Editing a nanobody against a bacterial HPr domain-containing protein

An arginine on one of the target's helices is the most distinctive residue of this site. Beside it lie a histidine and a threonine, then a hydrophobic helical patch bordered by loops. The target is a bacterial HPr domain-containing protein, possibly one domain of a longer chain, and the binder is a nanobody.

Target sequence: MIRQQIIIQNKLGLHTRAAAKLVDVAKRYESNIELIYRDRIVNAKSIMGVITLGAQKDSVVDVAIDGSDENVAFEALQKLVNEKFGED

Starting nanobody: EVQLVESGGRLVRTGGSLRLSCAASGLTVSKYDMSWFRQAPGKEREVVADIEGGGGETWHADFVKGRFTISRDNAKNTVYLQMNSLKPEDTAVYYCARLDFDEGSASLHWGQGTQVTVSS

This is the structural model for those sequences.
Amino acid sequence: MIRQQIIIQNKLGLHTRAAAKLVDVAKRYESNIELIYRDRIVNAKSIMGVITLGAQKDSVVDVAIDGSDENVAFEALQKLVNEKFGED
Amino acid sequence: EVQLVESGGRLVRTGGSLRLSCAASGLTVSKYDMSWFRQAPGKEREVVADIEGGGGETWHADFVKGRFTISRDNAKNTVYLQMNSLKPEDTAVYYCARLDFDEGSASLHWGQGTQVTVSS
């Protein structure tokens, strides 16, 4: 099980397009993936969950990953965030 | 008050084409990121395409890549989804949406949806 933080770096935050890209990456992995922000816990494989998280630029979001591929799943999510979801 | 009204959904054959419209009132579509979502029976809603406010840069989900095109007509305050090479898997209710961001949360404003049915 991994519990790590990502920092949202793209100008628009986890808006519709960025949320869709995050969900697409998350769905590639067998592991359970949750995002935690403020008092919300959402399934990273659910577009409605990720959009409603409301994370903006510079938001610190906890990622909880549990499964056989948890390490590569985290690396993929971190890479996506570091690339600013292909924006900016 | 913001209203989004989708139209144009109907029954079409596999391989057919269809254009959906989303007429907006209470907002100027060129100022906001506008999206198309769909929800198939027994599935969660999924995002299909997005068009940015301002310059109008577009994005399309991989499962519709090359087949669907989002666009807008600022003079008519309307967002479109051109759907080509339709498949039975595209059968769904299609929704136009705007992301409404509030302090500490976000929500989508939805239209009523328009049914697209693709027969084999």

All structures and binding outcomes here are computed, and none has been checked by experiment. Residues are numbered sequentially along each chain, so nanobody positions do not follow an antibody numbering scheme.

In the starting model, the nanobody's CDR2 surrounds that arginine, target R17. D50 and E52 form salt bridges to it, E57 makes a backbone hydrogen bond with it, and W59 lies against it. D33 in CDR1 and L99 in CDR3 meet target H15, while F101 in CDR3 rests on target G54 and Q56. Binder F37, V47, L108 and W110 together cover target T16, A20, I47, M48 and I51. Every edit is in the nanobody, and each mutant is made from and compared with the baseline, the best design so far.

Mutant 1 carries D50Y, F101P and S105T. D50 pairs with target R17, F101 lies on target G54 and Q56, and S105 in CDR3 grazes target R40 and G54. Predicted binding is reduced. The model finds no reliable pose, so there are no new contacts to read. Losing the charge beside the arginine is one possible cause, and replacing an aromatic ring with a backbone-constraining proline is another.

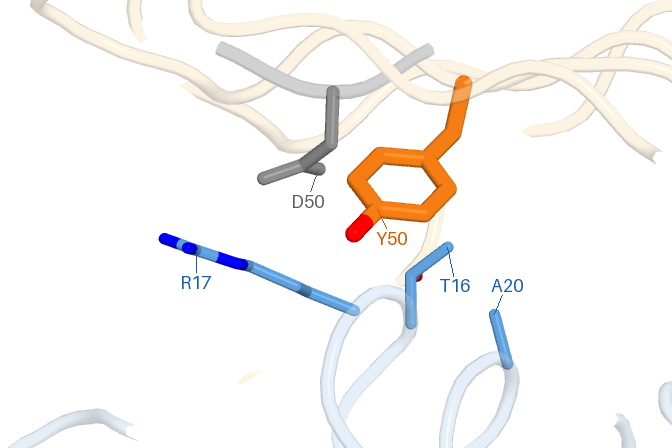
D50Y beside target T16, R17 and A20, with the old side chain in gray, the new one in orange and target residues in blue. Throughout, dashed lines are the polar contacts of just the one model drawn; the discussion ignores those that don't recur across predictions.

Mutant 2 combines D33E, D50P and T58V. D33 hydrogen-bonds to target H15, D50 has its salt bridge to target R17, and T58 in CDR2 only brushes that arginine. The modelled interface deteriorates, and the nanobody's placement becomes uncertain. Proline removes both the carboxylate and a backbone hydrogen-bond donor at position 50, which may explain the loss, although the other edits could share in it.

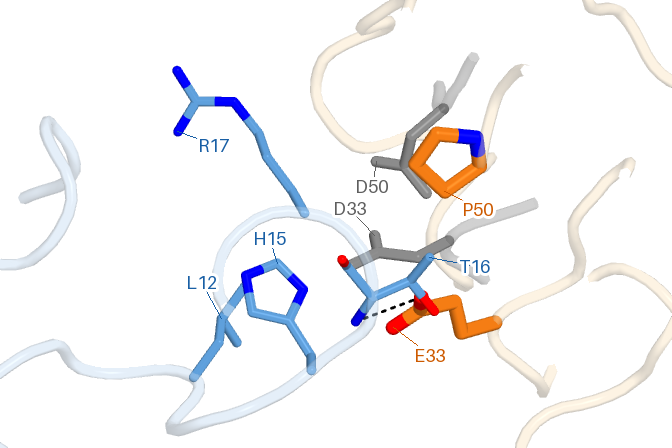
D33E and D50P with target L12, H15, T16 and R17.

Mutant 3 pairs D33H with S105H, changing the hydrogen-bond partner of target H15 and a serine at the fringe of target R40 and G54. The result is reduced predicted binding, without a dependable pose. A bulky imidazole may be a poor substitute for aspartate beside the target histidine, but this pair cannot separate the two edits.

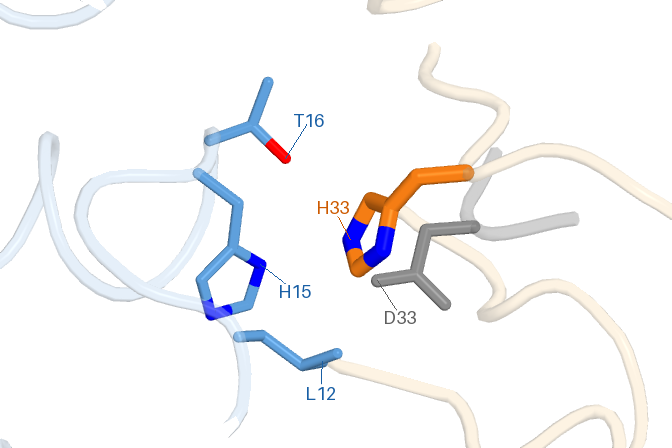
D33H near target L12, H15 and T16.

Mutant 4 carries E52Q, L99Q and A106L. E52 lies along target R17 and pairs with its charge, L99 rests on target H15, and A106 in CDR3 skims target I51, T52 and G54. Predicted binding is essentially unchanged, so the starting design remains the baseline. Q52 loses the salt bridge but contacts target L12 and R17. Q99 keeps target H15 and adds packing and hydrogen bonds to T16, including its backbone, while L106 settles against target I51 and G54. These gains may offset the lost charge pair.

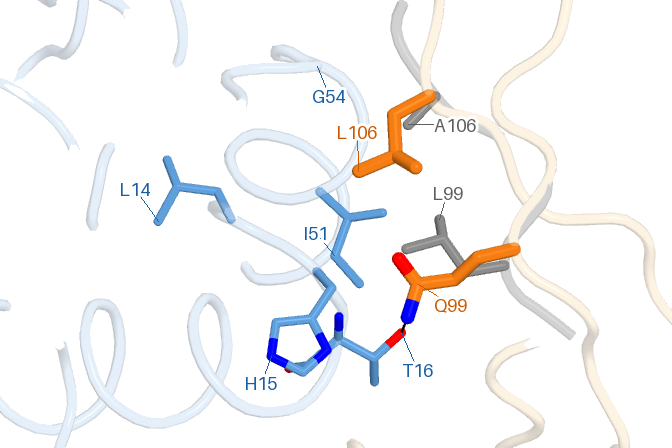
A106L and L99Q among target L14, H15, T16, I51 and G54.

Mutant 5 makes K31S in CDR1 and E103I in CDR3. K31 has no lasting contact with the target, and E103 only grazes target R38. The modelled interface is about as good as before, and neither edit is kept. S31 stays out of contact and I103 stays marginal, which probably explains why removing these charges has so little net effect.

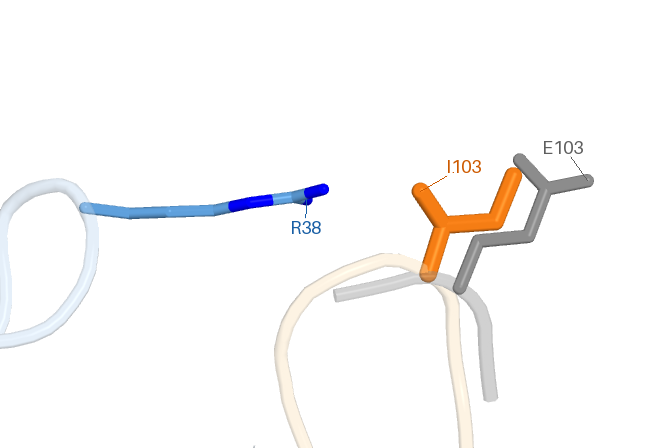
E103I beside target R38.

Mutant 6 brings together T58Q, W59F and A106W. T58 is at the edge of target R17, W59 covers target R17 and A20, and A106 lightly meets target I51, T52 and G54. Predicted binding is reduced, and no trustworthy pose emerges. The smaller ring at 59 may cover the helix less well, or tryptophan at 106 may be too large for a space that accepts leucine.

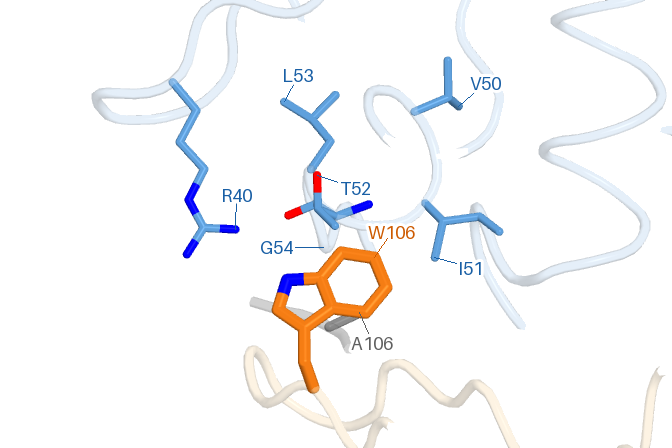
A106W, laid onto the baseline pose, with target R40 and V50 through G54.

Mutant 7 has D50Y and S105F, replacing a salt bridge partner of target R17 and the serine that skirts target R40 and G54. The modelled interface deteriorates, leaving the binding geometry unresolved. Every mutant so far that replaces D50 loses ground, which suggests a need for a small acid there, though each also carries other edits.

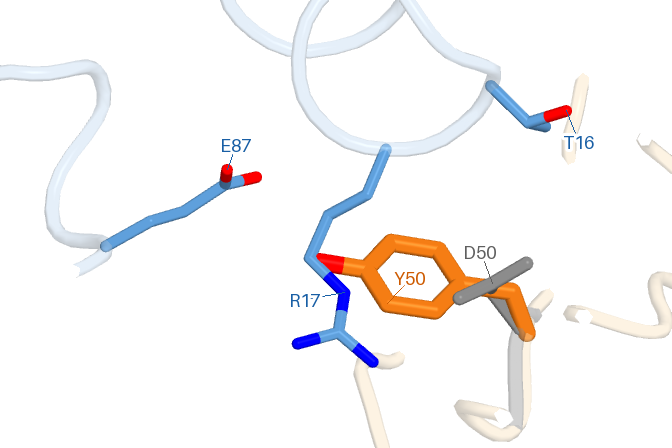
D50Y, laid onto the baseline pose, with target T16, R17 and E87.

Mutant 8 carries E57D and E103P. E57 makes a backbone hydrogen bond with target R17, and E103 just reaches target R38. Predicted binding is improved, and this mutant becomes the baseline. D57 keeps the hydrogen bond and adds a salt bridge to the arginine. P103 makes a backbone hydrogen bond with target R38 and leans on target Q56. Nearby, binder G104 gains a backbone-to-backbone hydrogen bond with target G54, and binder A106 now packs against target T52. The shorter acid seems to place its charge better, and proline may hold CDR3 in a suitable shape. Either edit, or both, could account for the gain.

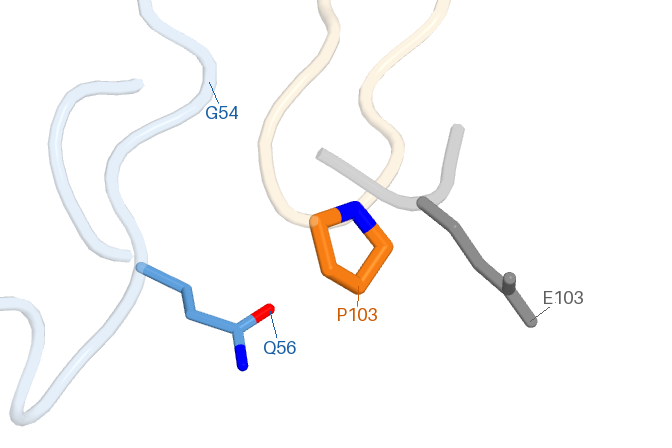
E103P with target G54 and Q56.

Mutant 9 is F101M alone. In the current baseline, F101 contacts target L14, H15, G54 and Q56. There is no real change in predicted binding, and the edit is not carried forward. M101 retains target H15 and G54. Binder D50 and E52 gain packing against target R17 and L12 respectively, while binder P103 loses its hydrogen bond to target R38. A flexible hydrophobic chain can apparently stand in for the ring.

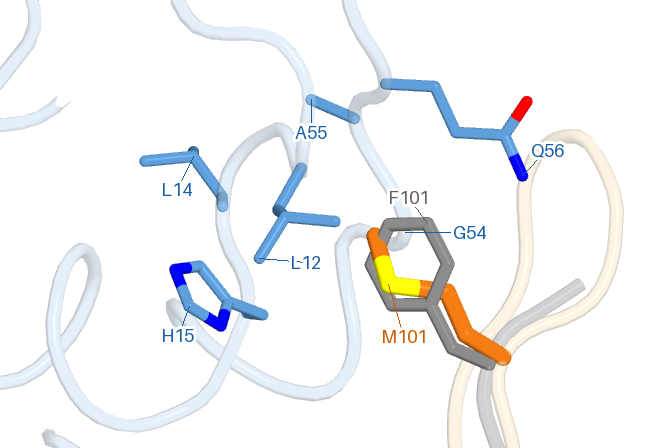
F101M among target L12, L14, H15, G54, A55 and Q56.

Mutant 10 is D33H alone, at a position that only grazes target H15 in this baseline's model. The modelled interface deteriorates. H33 makes glancing contact with target L12 and H15, and binder P103 slips off target Q56. These small shifts explain little, but aspartate's charge or compactness may matter even without a steady hydrogen bond.

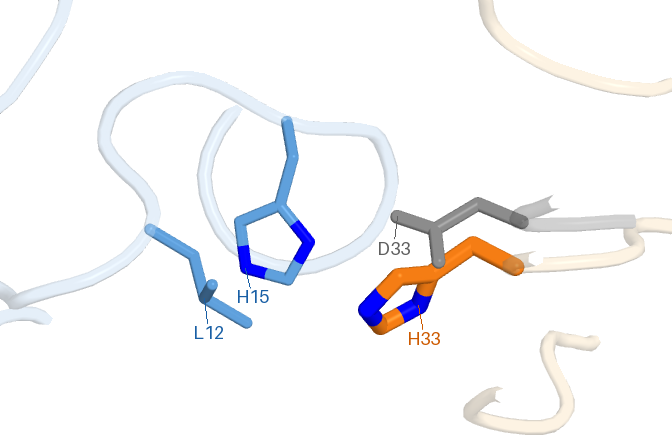
D33H beside target L12 and H15.

Mutant 11 combines E52L, F101M and S105H. E52 holds target R17 through packing and a salt bridge, F101 spans target L14, H15, G54 and Q56, and S105 skims target T52, L53 and G54. Predicted binding is greatly reduced, and the model cannot place the nanobody with confidence. Since F101M alone is neutral, suspicion falls on the other edits or the combination. Leucine offers the arginine neither a charge nor a side-chain hydrogen bond, making E52L a plausible cause.

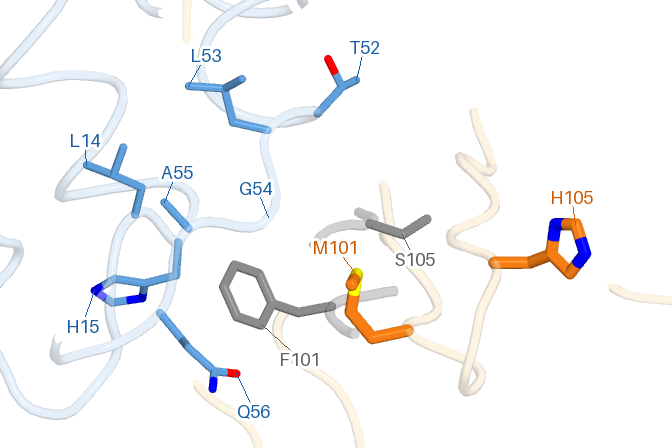
F101M and S105H, laid onto the baseline pose, with target L14, H15 and T52 through Q56.

Mutant 12 makes the single edit D50W, at an aspartate paired with target R17. The modelled interface deteriorates sharply, with no reliable pose. Here the loss belongs to position 50 alone. Tryptophan removes the charge and probably crowds the arginine, in keeping with the earlier tyrosine mutants.

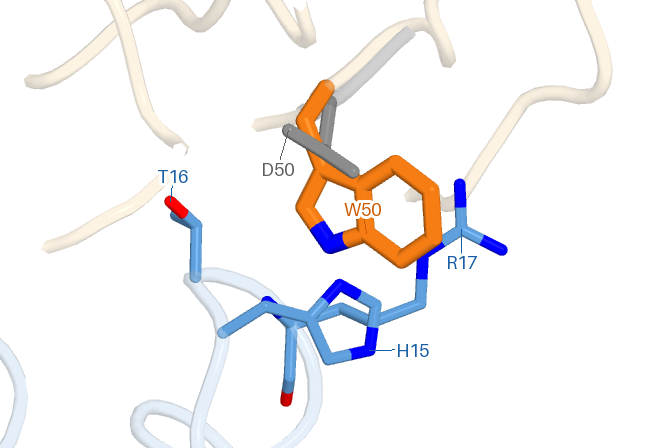
D50W, laid onto the baseline pose, with target H15, T16 and R17.

Mutant 13 carries G55D, F101M and S105H. G55 in CDR2 has no persistent target contact, F101 lies across target L14, H15, G54 and Q56, and S105 brushes target T52, L53 and G54. The modelled interface improves, and all three edits enter the baseline. D55 remains out of contact, M101 rests on target G54 and Q56, and H105 stays peripheral while extending toward target R40. Binder D50 and E52 gain packing against target R17 and L12 respectively, although E52 also approaches the like charge of target E87, and binder P103 loses its contacts with target R38 and Q56.

This mixed picture does not clearly explain the gain. D55 may help by making CDR2 more negative near the arginine, but no mutant isolates it. F101M and S105H also appear in mutant 11, which strengthens the case against E52L.

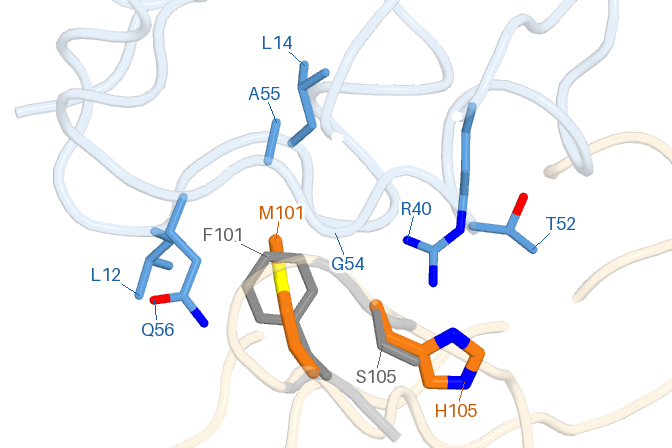
F101M and S105H with target L12, L14, R40, T52, G54, A55 and Q56.

Mutant 14 makes D57E, M101I and H105S. D57 has a salt bridge and a backbone hydrogen bond to target R17, M101 contacts target G54 and Q56, and H105 grazes target R40 and T52 through G54. Predicted binding is much reduced. E57 keeps only the hydrogen bond, I101 sits against target H15 and Q56, and S105 remains marginal. Binder D50 loses its packing against the arginine, while binder S35 gains a hydrogen bond to target T16 and binder E52 is no longer close to target E87. A looser hold on the arginine is a likely reason, mirroring mutant 8, though the branched isoleucine or the loss of H105 may contribute.

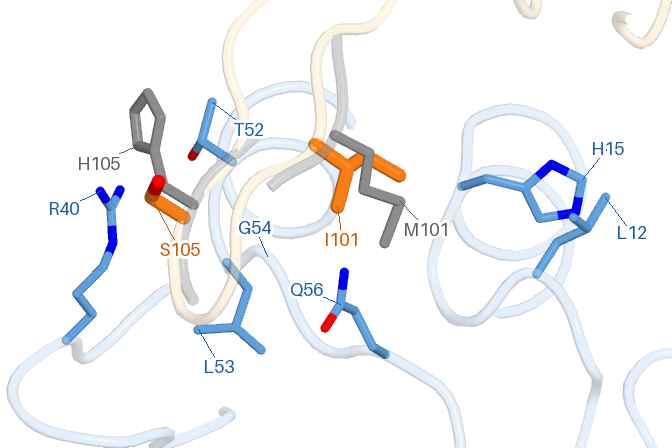
M101I and H105S with target L12, H15, R40, T52, L53, G54 and Q56.

Mutant 15 is D57G alone, at the aspartate that meets target R17 with both a salt bridge and a backbone hydrogen bond. The modelled interface deteriorates. Glycine preserves the hydrogen bond but cannot form the salt bridge. This points to the D57 carboxylate as useful in itself, although added loop flexibility may also cost something.

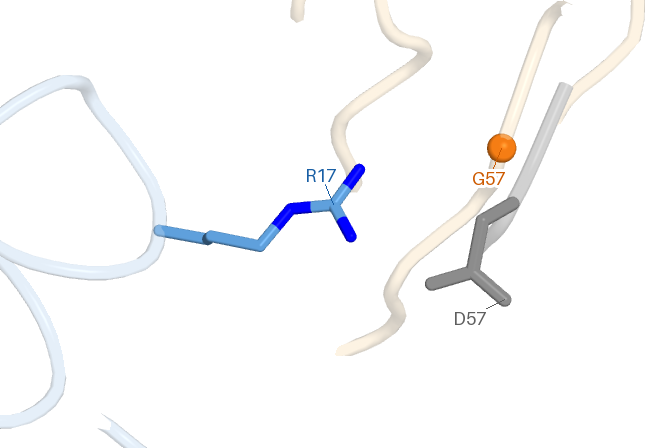
D57G beside target R17.

Mutant 16 is D102Y in CDR3, where the aspartate only skims target G54 and Q56. Predicted binding is improved, and Y102 joins the baseline. The tyrosine touches the same residues just as lightly, so its own contacts do not explain the result. Binder E52 is no longer close to target E87, and relief of that repulsion or a change in CDR3 shape may help.

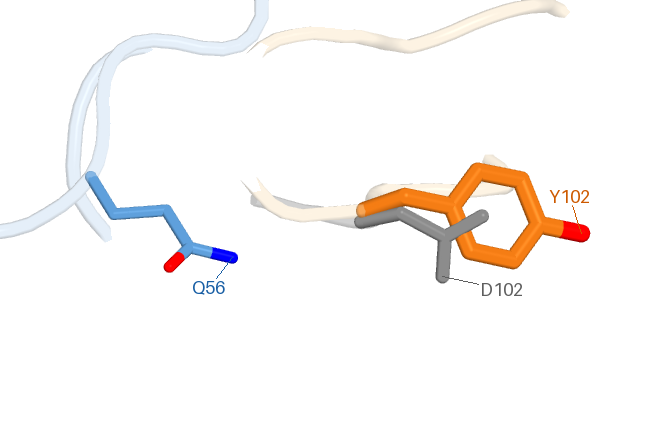
D102Y beside target Q56.

Mutant 17 combines K31T, D33H and E52S. K31 makes no steady contact, D33 hydrogen-bonds to target H15, and E52 lies against target L12 and R17, forming a salt bridge with the latter. A large reduction in predicted binding follows. T31 is still out of contact, H33 trades the hydrogen bond for packing against target L12, and S52 offers the arginine only a hydrogen bond. Weakening both polar anchors probably accounts for the loss.

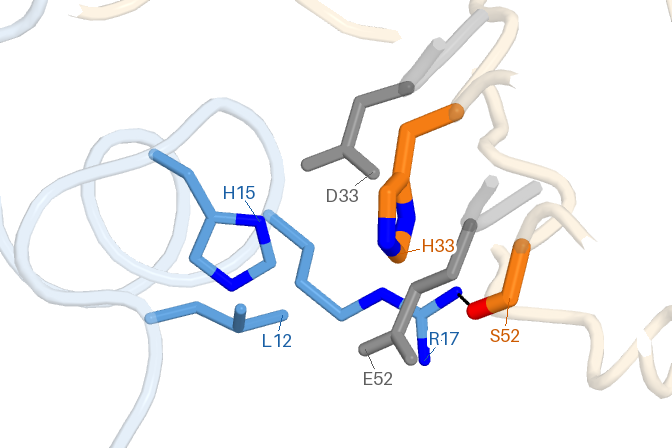
E52S and D33H with target L12, H15 and R17.

Mutant 18 carries K31S, D33H and H105Y. K31 has no regular partner on the target, D33 bonds to target H15, and H105 brushes target R40 and T52 through G54. The modelled interface deteriorates markedly. S31 and Y105 behave much like the residues they replace, while H33 only grazes target L12 and H15. Binder E52 loses its packing against target R17, and binder E44 gains contact with target I47. Given mutant 10, D33H is the likeliest cause.

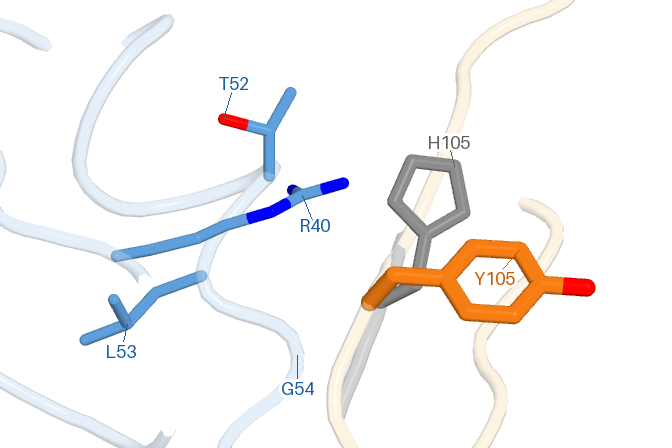
H105Y with target R40, T52, L53 and G54.

Mutant 19 applies D33H alone to the current baseline, in which D33 hydrogen-bonds to target H15. Predicted binding is greatly reduced. H33 lies against the target histidine without that bond, and a new hydrogen bond from binder D50 to the backbone of target R17 does not compensate. This edit is enough for a large loss, suggesting that the site prefers a small, charged acceptor to a ring.

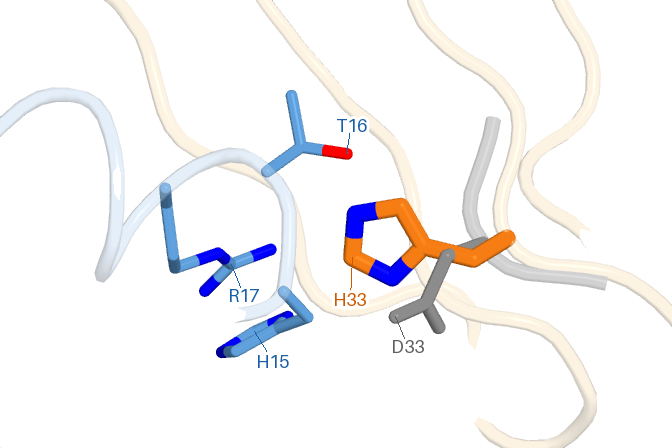
D33H with target H15, T16 and R17.

The best design overall is mutant 16, which carries G55D, E57D, F101M, D102Y, E103P and S105H. Its predicted binding is greatly improved over the start, though its modelled interface is only moderately confident.

Final nanobody: EVQLVESGGRLVRTGGSLRLSCAASGLTVSKYDMSWFRQAPGKEREVVADIEGGDGDTWHADFVKGRFTISRDNAKNTVYLQMNSLKPEDTAVYYCARLDMYPGHASLHWGQGTQVTVSS

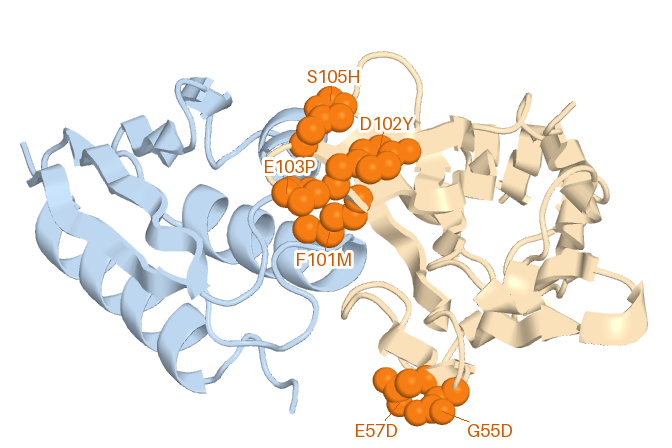
The whole final complex, with the target in pale blue, the binder in pale orange and side chains that differ from the start as orange spheres.

The predictions favor an acidic cradle for target R17, made of binder D50, E52 and D57, with W59 lying across target R17, A20 and K21. At 57, aspartate forms a salt bridge that neither glutamate nor glycine provides. At 52, glutamine is tolerated alongside edits that add contacts, whereas mutants carrying leucine or serine fare much worse. Beside target H15, the favored residue is aspartate at 33. The clearest edits to avoid, each tested alone, are D50W, D33H and D57G.

Around these polar anchors, the models keep hydrophobic F37, V47, L108 and W110 over the target's I47, M48 and I51 patch, although no mutant tests them. In CDR3, L99 rests on target H15, position 101 accepts phenylalanine or methionine against target L14, H15 and G54, and the backbone of G104 hydrogen-bonds with target R40 and G54. The predictions also favor tyrosine over aspartate at 102, for unclear reasons, while D55, P103 and H105 are supported only in combination with other edits.